Minibinder design against a tetratricopeptide repeat protein

The target was a tetratricopeptide repeat protein, or possibly one domain of it. The site was a helical surface that mixed aromatic and aliphatic side chains with several glutamates.

Target sequence: MRYEEFLSRYKDAYGAWELGTGDPRTALTALAELVPQIDDPDRQQTAIFLLGEWEAELSPETQERMSRASAVVADAQGASGSTEERIEQAEAAMRQVTAIAQETTDESEQYTLLALNEPLALLVDSWRAEP

Starting binder, 74 residues: MYEELRAILSEVFKEIQRNGIGSFPEALEILRRIVRRAEEIDGDEDYWLRIERRARRVLRSLFRNWLARLFRRR

This is the structural model for those sequences.
Amino acid sequence: MRYEEFLSRYKDAYGAWELGTGDPRTALTALAELVPQIDDPDRQQTAIFLLGEWEAELSPETQERMSRASAVVADAQGASGSTEERIEQAEAAMRQVTAIAQETTDESEQYTLLALNEPLALLVDSWRAEP
Amino acid sequence: MYEELRAILSEVFKEIQRNGIGSFPEALEILRRIVRRAEEIDGDEDYWLRIERRARRVLRSLFRNWLARLFRRR
């Protein structure tokens, strides 16, 4: 099987799950049966990584950390008060997200959690640039 | 990888803020366009696929909490 055909099926299944349709365990099982049919060994390894990363994303512990961290970000985005007070709240939230990221030793999960800080970092930069 | 993920998300959020984007599908369209441009420059399709996937996860989590916040009493 061509890798591009595998990748198209992977993207369709992942996207459906993102939109609330389809069963990710069923999709992962079906896609895993296709991996040995990929005719390029380097592409087989990429497919293994993609499926492993999706399976890890389904972990309840990972989902709980993502949920807590993104709630911290959402609360800070809605902060009120003076510009200085909003900056302080956003920076405190970024420290909380960083602490949540440190609860796991999985480097991929850590990077994903830390990336949640990006909208807050941009808000702080914007608020500091206001006259 | 982390630096590229941050750079991509920074560009996505700048466009979201500039244009008042409020939906996850619209955010994904922005992400897709930005990653495609980076891939065309760099040529490493598998690398950028993995970055895009992580960025989608970040956006999905943030938009889920944004919607939940809209339904909370203030």

In the starting model, the binder's first helix lay along the target from Tyr111 to Leu122, and its third helix ran from near target Tyr3, past Tyr14 and Glu57, to Ser70. All structures and binding effects described here were computed, and however reasonable they seem, none was measured. Each round made substitutions in the binder, starting from the best design so far and being compared with it.

Round 1. Arg54Met replaced a third-helix arginine that formed a salt bridge with target Glu53 and a hydrogen bond with Ser108. Computed binding went up, and the substitution was carried forward. The methionine rested against target Ser108 and Tyr111. A flexible, nonpolar side chain probably suited this spot beside an aromatic ring well enough to outweigh the lost polar bonds.

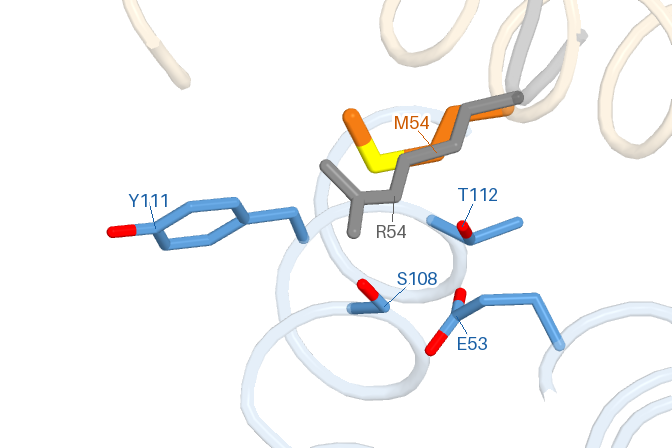
Arg54Met near target Glu53, Ser108, Tyr111 and Thr112, with the old side chain gray, the new one orange and target residues blue. Here and below, any dashes link polar atoms that lie close in one sampled model; only those that persist from model to model count as bonds in the text.

Round 2. Asp46Ala removed a carboxylate early in the third helix that paired with target Arg43 and hydrogen-bonded to Thr46. The prediction was essentially unchanged, and the aspartate stayed. Alanine only grazed target Tyr3 and Thr46, while binder Glu45 and Leu49 gained contacts nearby. Either these compensated or the aspartate's bonds were worth little.

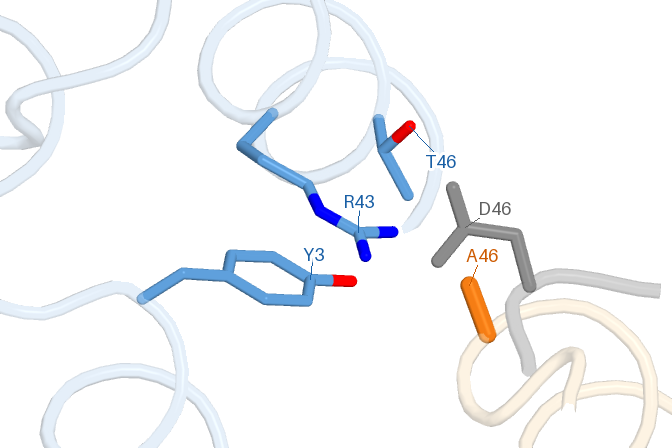
Asp46Ala with target Tyr3, Arg43 and Thr46.

Round 3. Glu45Gly and Arg73His were tried together. The glutamate had paired with target Arg43, and the arginine, in the binder's tail, had hydrogen-bonded to the backbone of target Gly78. The calculation showed no clear preference, so neither was kept. Neither new residue held a lasting contact, which suggested that these peripheral bonds were dispensable.

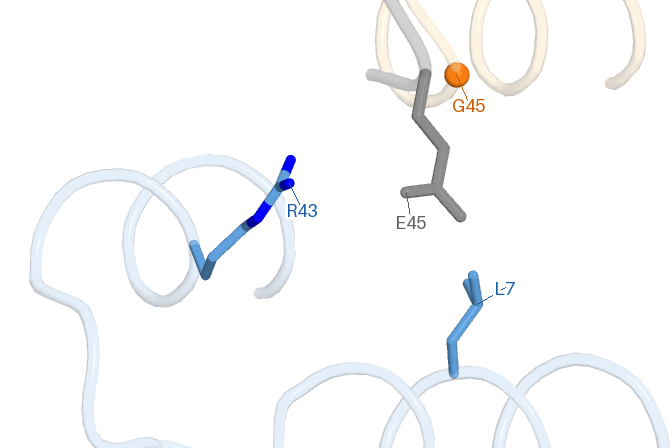
Glu45Gly with target Leu7 and Arg43.

Round 4. Lys14Arg changed a first-helix residue that brushed target Leu122, and Leu62Val shortened a third-helix residue seated against target Val73, Leu116 and Pro119. Computed binding held level, and the pair was not adopted. Arginine brushed Leu122 as lysine had, while valine kept only a faint touch on Pro119. The contacts did not explain why losing that hydrophobic packing cost nothing evident.

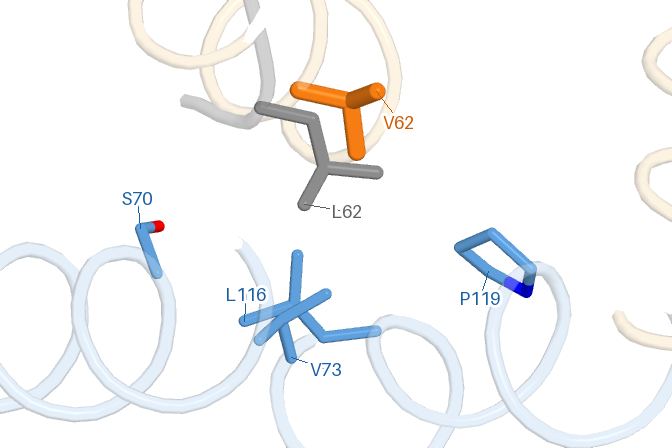
Leu62Val with target Ser70, Val73, Leu116 and Pro119.

Round 5. Leu5Met altered a first-helix leucine lying against target Tyr111 and Ala115, and Pro25Met a second-helix proline at the edge of target Leu19. This design came out behind in the prediction and was dropped. Binder Met5 kept Tyr111 but lost Ala115, while Met25 settled against Leu19 and its neighbor Phe24 lost that contact. A poorer fit at position 5 or a shift of the second helix could have been responsible.

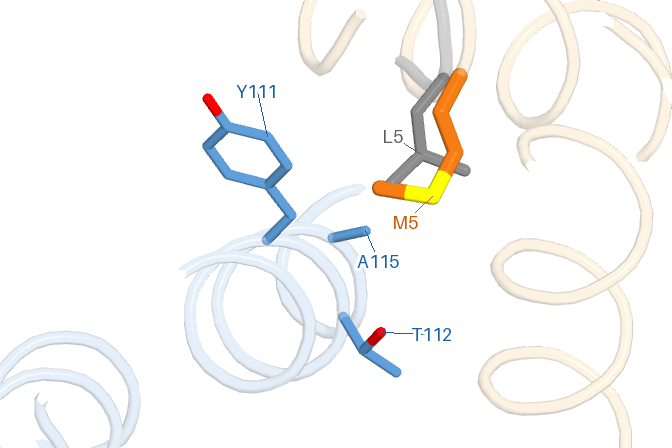
Leu5Met with target Tyr111, Thr112 and Ala115.

Round 6. Phe24Leu changed a second-helix ring that touched target Glu18 and Leu19. With it came Arg57Glu, at a third-helix arginine that lay against target Thr112 and formed a salt bridge with the target's own Glu57. The pair was favored by the calculation, and both were carried forward. Leu24 made no persistent contact. The new glutamate lay against target Glu57, Met66 and Thr112, despite having a like charge beside it. Its fit may have mattered more than its charge, with binder Arg53 and Arg60 perhaps easing the repulsion, but the gain could not be assigned to either substitution alone.

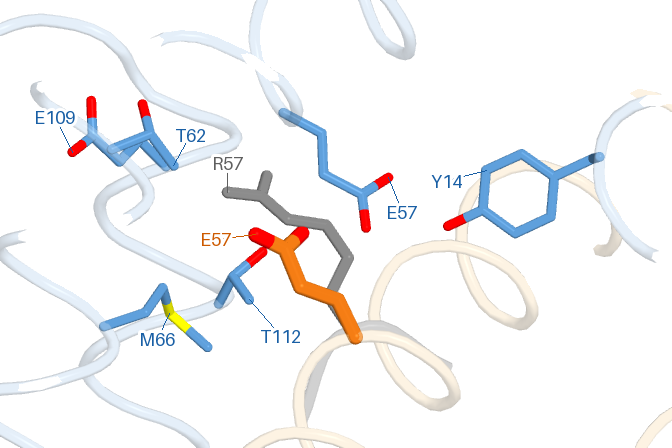
Arg57Glu with target Tyr14, Glu57, Thr62, Met66 and Thr112.

Round 7. Phe13Tyr added a hydroxyl to a first-helix ring resting on target Glu118 and Pro119, and Glu57Arg reverted the binder residue lying against target Glu57, Met66 and Thr112. Computed binding went down, and both were discarded. The tyrosine kept the old contacts and also reached target Leu122. The arginine regained its salt bridge but lost Met66. This was consistent with glutamate fitting position 57 better, although the tyrosine may have contributed.

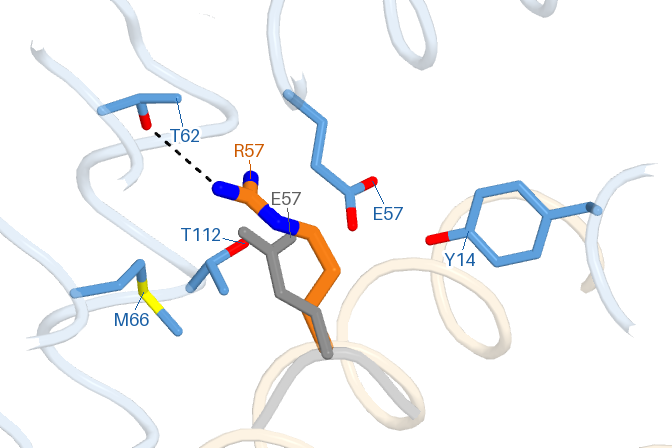
Glu57Arg with target Tyr14, Glu57, Thr62, Met66 and Thr112.

Round 8. Ser61Tyr put a large ring in place of a third-helix serine that hydrogen-bonded to target Ser70 and the backbone of Met66. The design came out even in the prediction, and serine was retained. The tyrosine lay across target Met66 and Ser67, apparently trading the hydrogen bonds for packing of similar value.

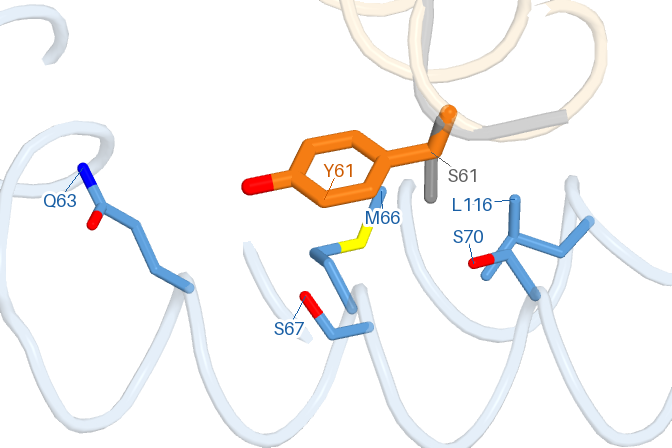
Ser61Tyr with target Gln63, Met66, Ser67, Ser70 and Leu116.

Round 9. Leu49Asp and Leu62Phe changed two third-helix leucines. The first sat among target Leu7, Tyr10, Lys11 and Leu50, and the second against target Ser70, Val73, Leu116 and Pro119. The calculation disfavored the combination, which was set aside. Aspartate exchanged its packing for a salt bridge to Lys11, and phenylalanine kept only Pro119. A charge in a largely nonpolar patch was a likely cause, particularly as lost packing at position 62 had been tolerated in round 4, but the bulky ring could also have interfered.

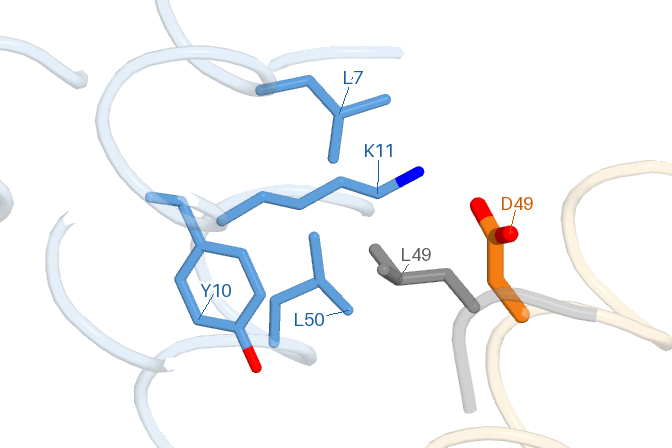
Leu49Asp with target Leu7, Tyr10, Lys11 and Leu50.

Round 10. Arg53Gly removed a third-helix side chain that lay along target Tyr14 and Glu53 and paired with target Glu57. Phe71Lys replaced a fourth-helix ring touching target Pro119. The result came out behind in the prediction, and neither was kept. Glycine scarcely reached Tyr14, and lysine found no stable partner. Either loss could have mattered, and glycine may also have loosened the main binding helix.

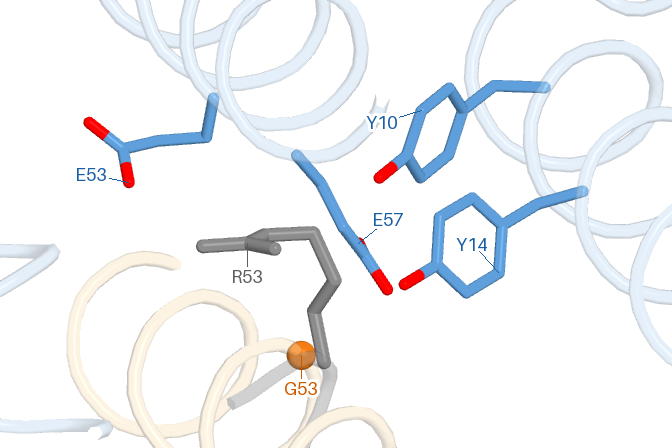
Arg53Gly with target Tyr10, Tyr14, Glu53 and Glu57.

Round 11. Arg56Trp replaced a third-helix arginine that formed a salt bridge with target Glu18. Computed binding fell, so the arginine stayed. Tryptophan leaned against target Trp17 and Glu18, and binder Arg32 picked up a salt bridge to Glu18. Neither seemed to make up for the missing positive charge at position 56.

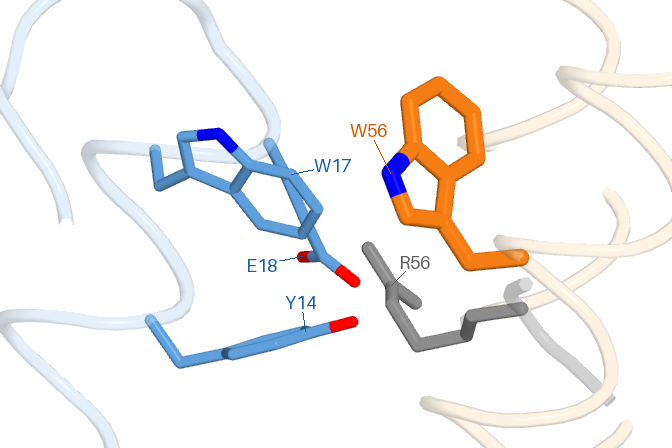
Arg56Trp with target Tyr14, Trp17 and Glu18.

Round 12. Arg60Lys changed a third-helix arginine that hydrogen-bonded to target Tyr14, lay against Trp17, and paired with target Glu18 and Glu57. Asn65Val changed an asparagine hydrogen-bonded to target Ser70. The calculation rated the pair about equal to the best design so far, which stood. Lysine lost Trp17 but preserved the hydrogen bond and salt bridges, probably the important part of the arginine's role. Valine still touched Ser70, without the hydrogen bond.

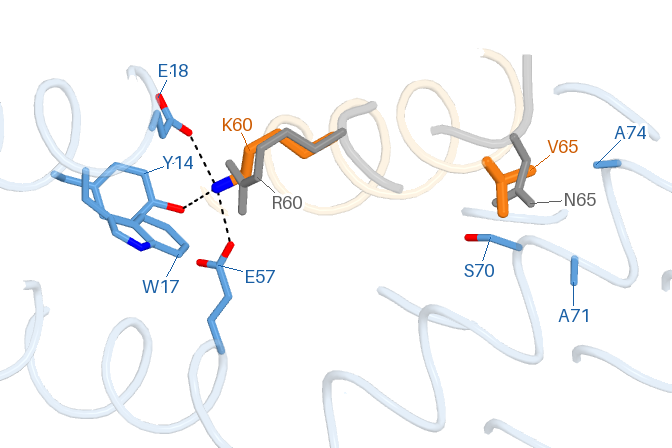
Arg60Lys and Asn65Val with target Tyr14, Trp17, Glu18, Glu57, Ser70, Ala71 and Ala74.

Round 13. Ser61Tyr again replaced the serine bonded to target Met66 and Ser70, this time alongside Leu67Ile, at a fourth-helix leucine touching target Gln77 and Pro119. Computed binding barely moved, and neither was adopted. The tyrosine lay on Met66 and Ser67 as before, and the isoleucine had no regular contact with the target. The leucine's packing appeared to add little.

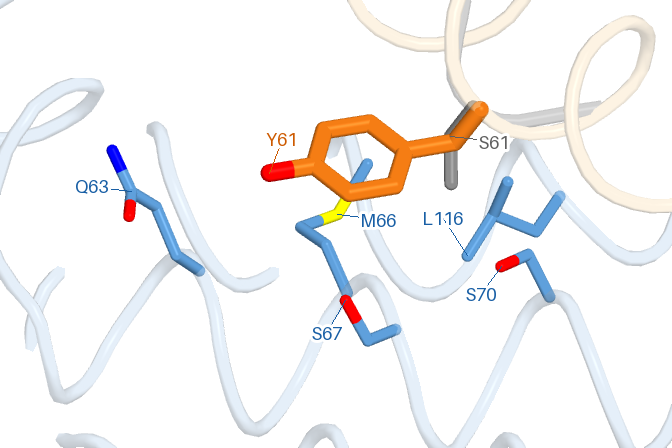
Ser61Tyr, from the design that also carried Leu67Ile, with target Gln63, Met66, Ser67, Ser70 and Leu116.

Round 14. Glu57Asp shortened the binder glutamate lying against target Glu57, Met66 and Thr112, and Leu70Phe enlarged a fourth-helix residue touching target Gln77. The pair was disfavored by the calculation and dropped. Aspartate remained near the like charge but rested only on Thr112, and phenylalanine made no lasting contact. The shorter acid may have kept the repulsion while giving up useful packing, though its effect was not isolated.

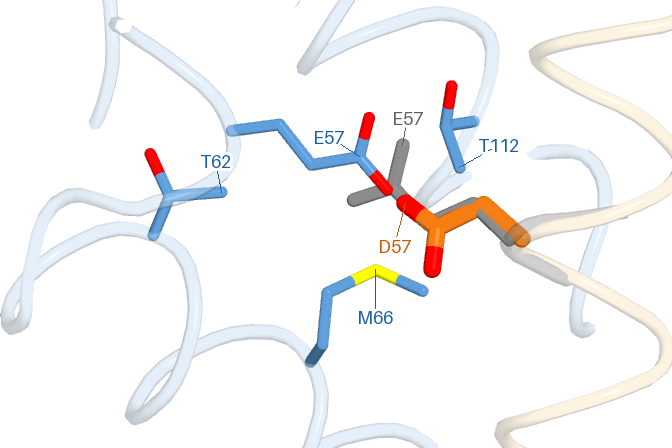
Glu57Asp with target Glu57, Thr62, Met66 and Thr112.

Round 15. Arg56Met put an uncharged chain of similar length in place of the arginine paired with target Glu18. It came out behind in the prediction and was not kept. Methionine only skimmed target Tyr14 and Glu18. Since both it and tryptophan had fared worse as single substitutions, the salt bridge was probably what this position contributed.

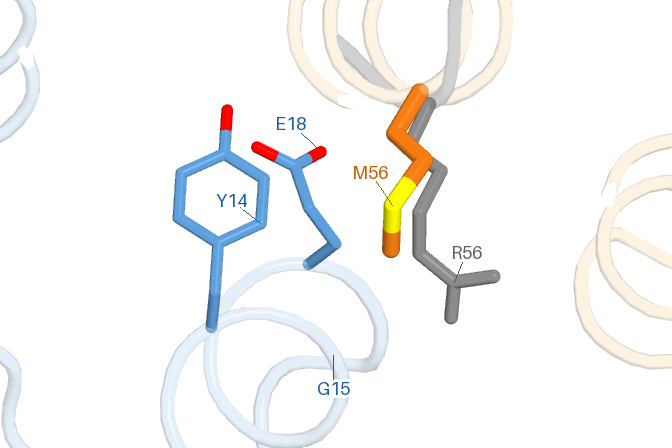
Arg56Met with target Tyr14, Gly15 and Glu18.

Round 16. Leu67Ile was tried alone, at the leucine touching target Gln77 and Pro119. The prediction showed no real difference, and leucine remained. Isoleucine again failed to hold those contacts, supporting the view that they were of minor value.

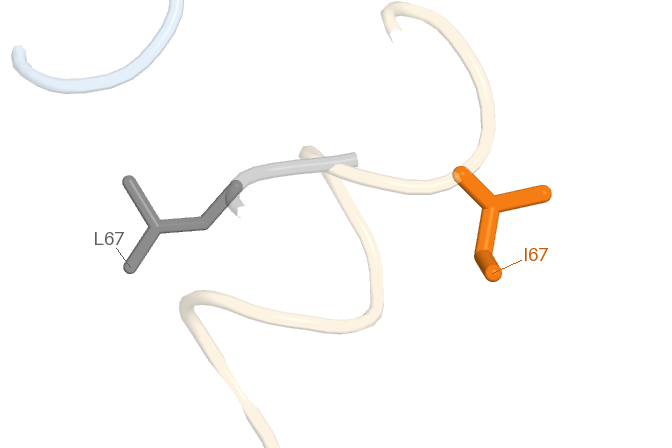
Leu67Ile, with the old binder laid onto the new pose and no target residue close enough to draw.

Round 17. Glu40Arg reversed the charge of a second-helix residue that had no persistent contact with the target. Computed binding stayed about where it was, and the substitution was not taken up. The arginine found no partner either, so the position was probably too far from the interface for its charge to matter.

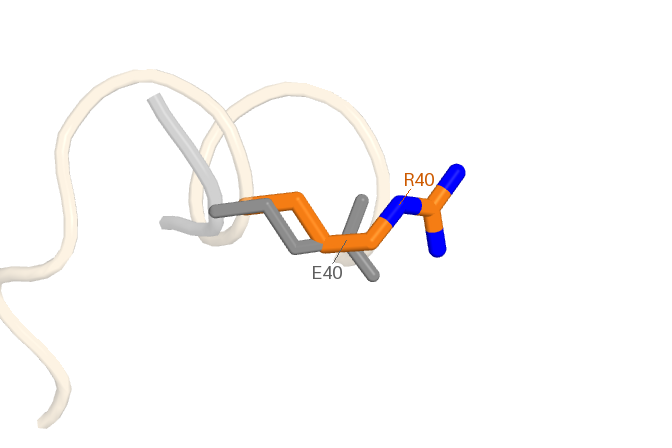
Glu40Arg, with no target residue close enough to draw.

Round 18. Leu70Pro placed proline in the fourth helix, where leucine had touched target Gln77. The calculation neither favored nor disfavored it, and leucine was retained. Proline lost the contact. That even a residue that tends to break helices was tolerated suggested that this end of the binder contributed little.

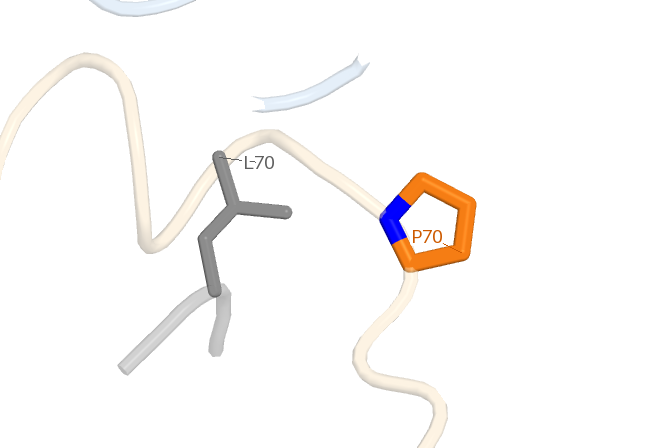
Leu70Pro, with the old binder laid onto the new pose and no target residue close enough to draw.

Round 19. Leu49Ala trimmed the leucine seated among target Leu7, Tyr10, Lys11 and Leu50, while Glu57Asp again shortened the glutamate against target Glu57, Met66 and Thr112. Computed binding went down, and both were discarded. Alanine hardly reached Leu7 and Lys11, and aspartate once more lost Met66 while staying near the like charge. Reduced packing at either position could have explained the drop.

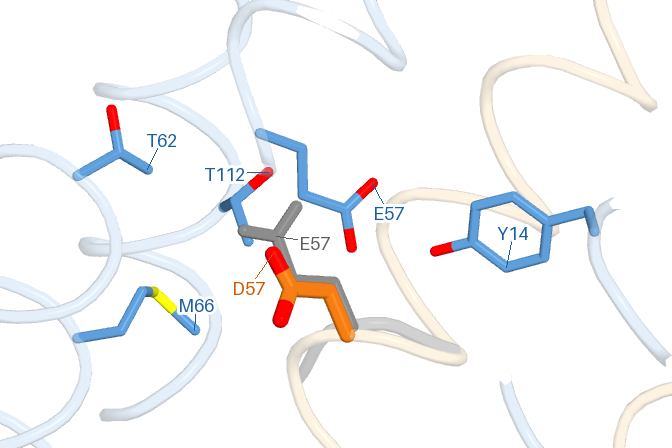
Glu57Asp, from the design that also carried Leu49Ala, with target Tyr14, Glu57, Thr62, Met66 and Thr112.

The best design overall came from round 6 and carried Phe24Leu, Arg54Met and Arg57Glu. It came out ahead of the starting binder in the prediction, and its interface was modelled with confidence.

Final binder: MYEELRAILSEVFKEIQRNGIGSLPEALEILRRIVRRAEEIDGDEDYWLRIERMAREVLRSLFRNWLARLFRRR

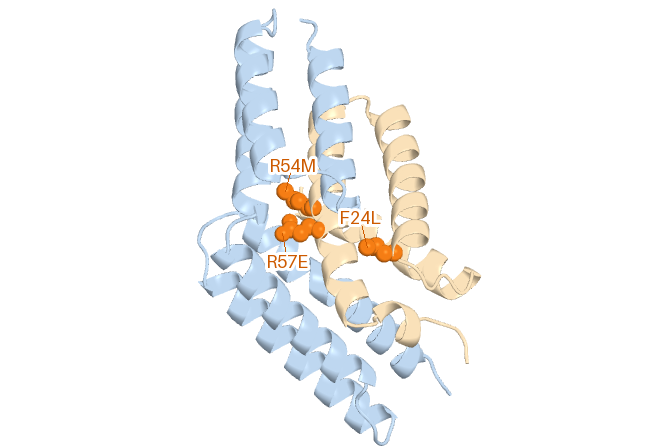
The final complex, with the target pale blue, the binder pale orange and the side chains that differ from the start as orange spheres.

The predictions favored a binder whose third helix carried most of the interface, with Tyr2, Leu5 and Phe13 of the first helix covering target Tyr111, Ala115 and Pro119. The clearest preferences, each from single substitutions, were for methionine over arginine at position 54, near target Ser108, and for arginine at position 56, facing target Glu18. Evidence from paired substitutions pointed to leucine at 49 for the patch around target Leu7 and Leu50, arginine at 53 beside target Tyr14 and Glu57, and glutamate at 57 reaching target Met66 and Thr112. Either arginine or lysine served at 60, between the target's glutamates.

The calculation argued against nonpolar replacements for Arg56 and, less directly, against a small or charged residue at 49, glycine at 53, and aspartate or arginine at 57. It was largely indifferent to the substitutions tried at 40, 45, 46, 61 and 67, and to proline at 70. Charge pairing alone was a poor guide to this target, since both predicted gains came in designs that gave up a salt bridge and added packing.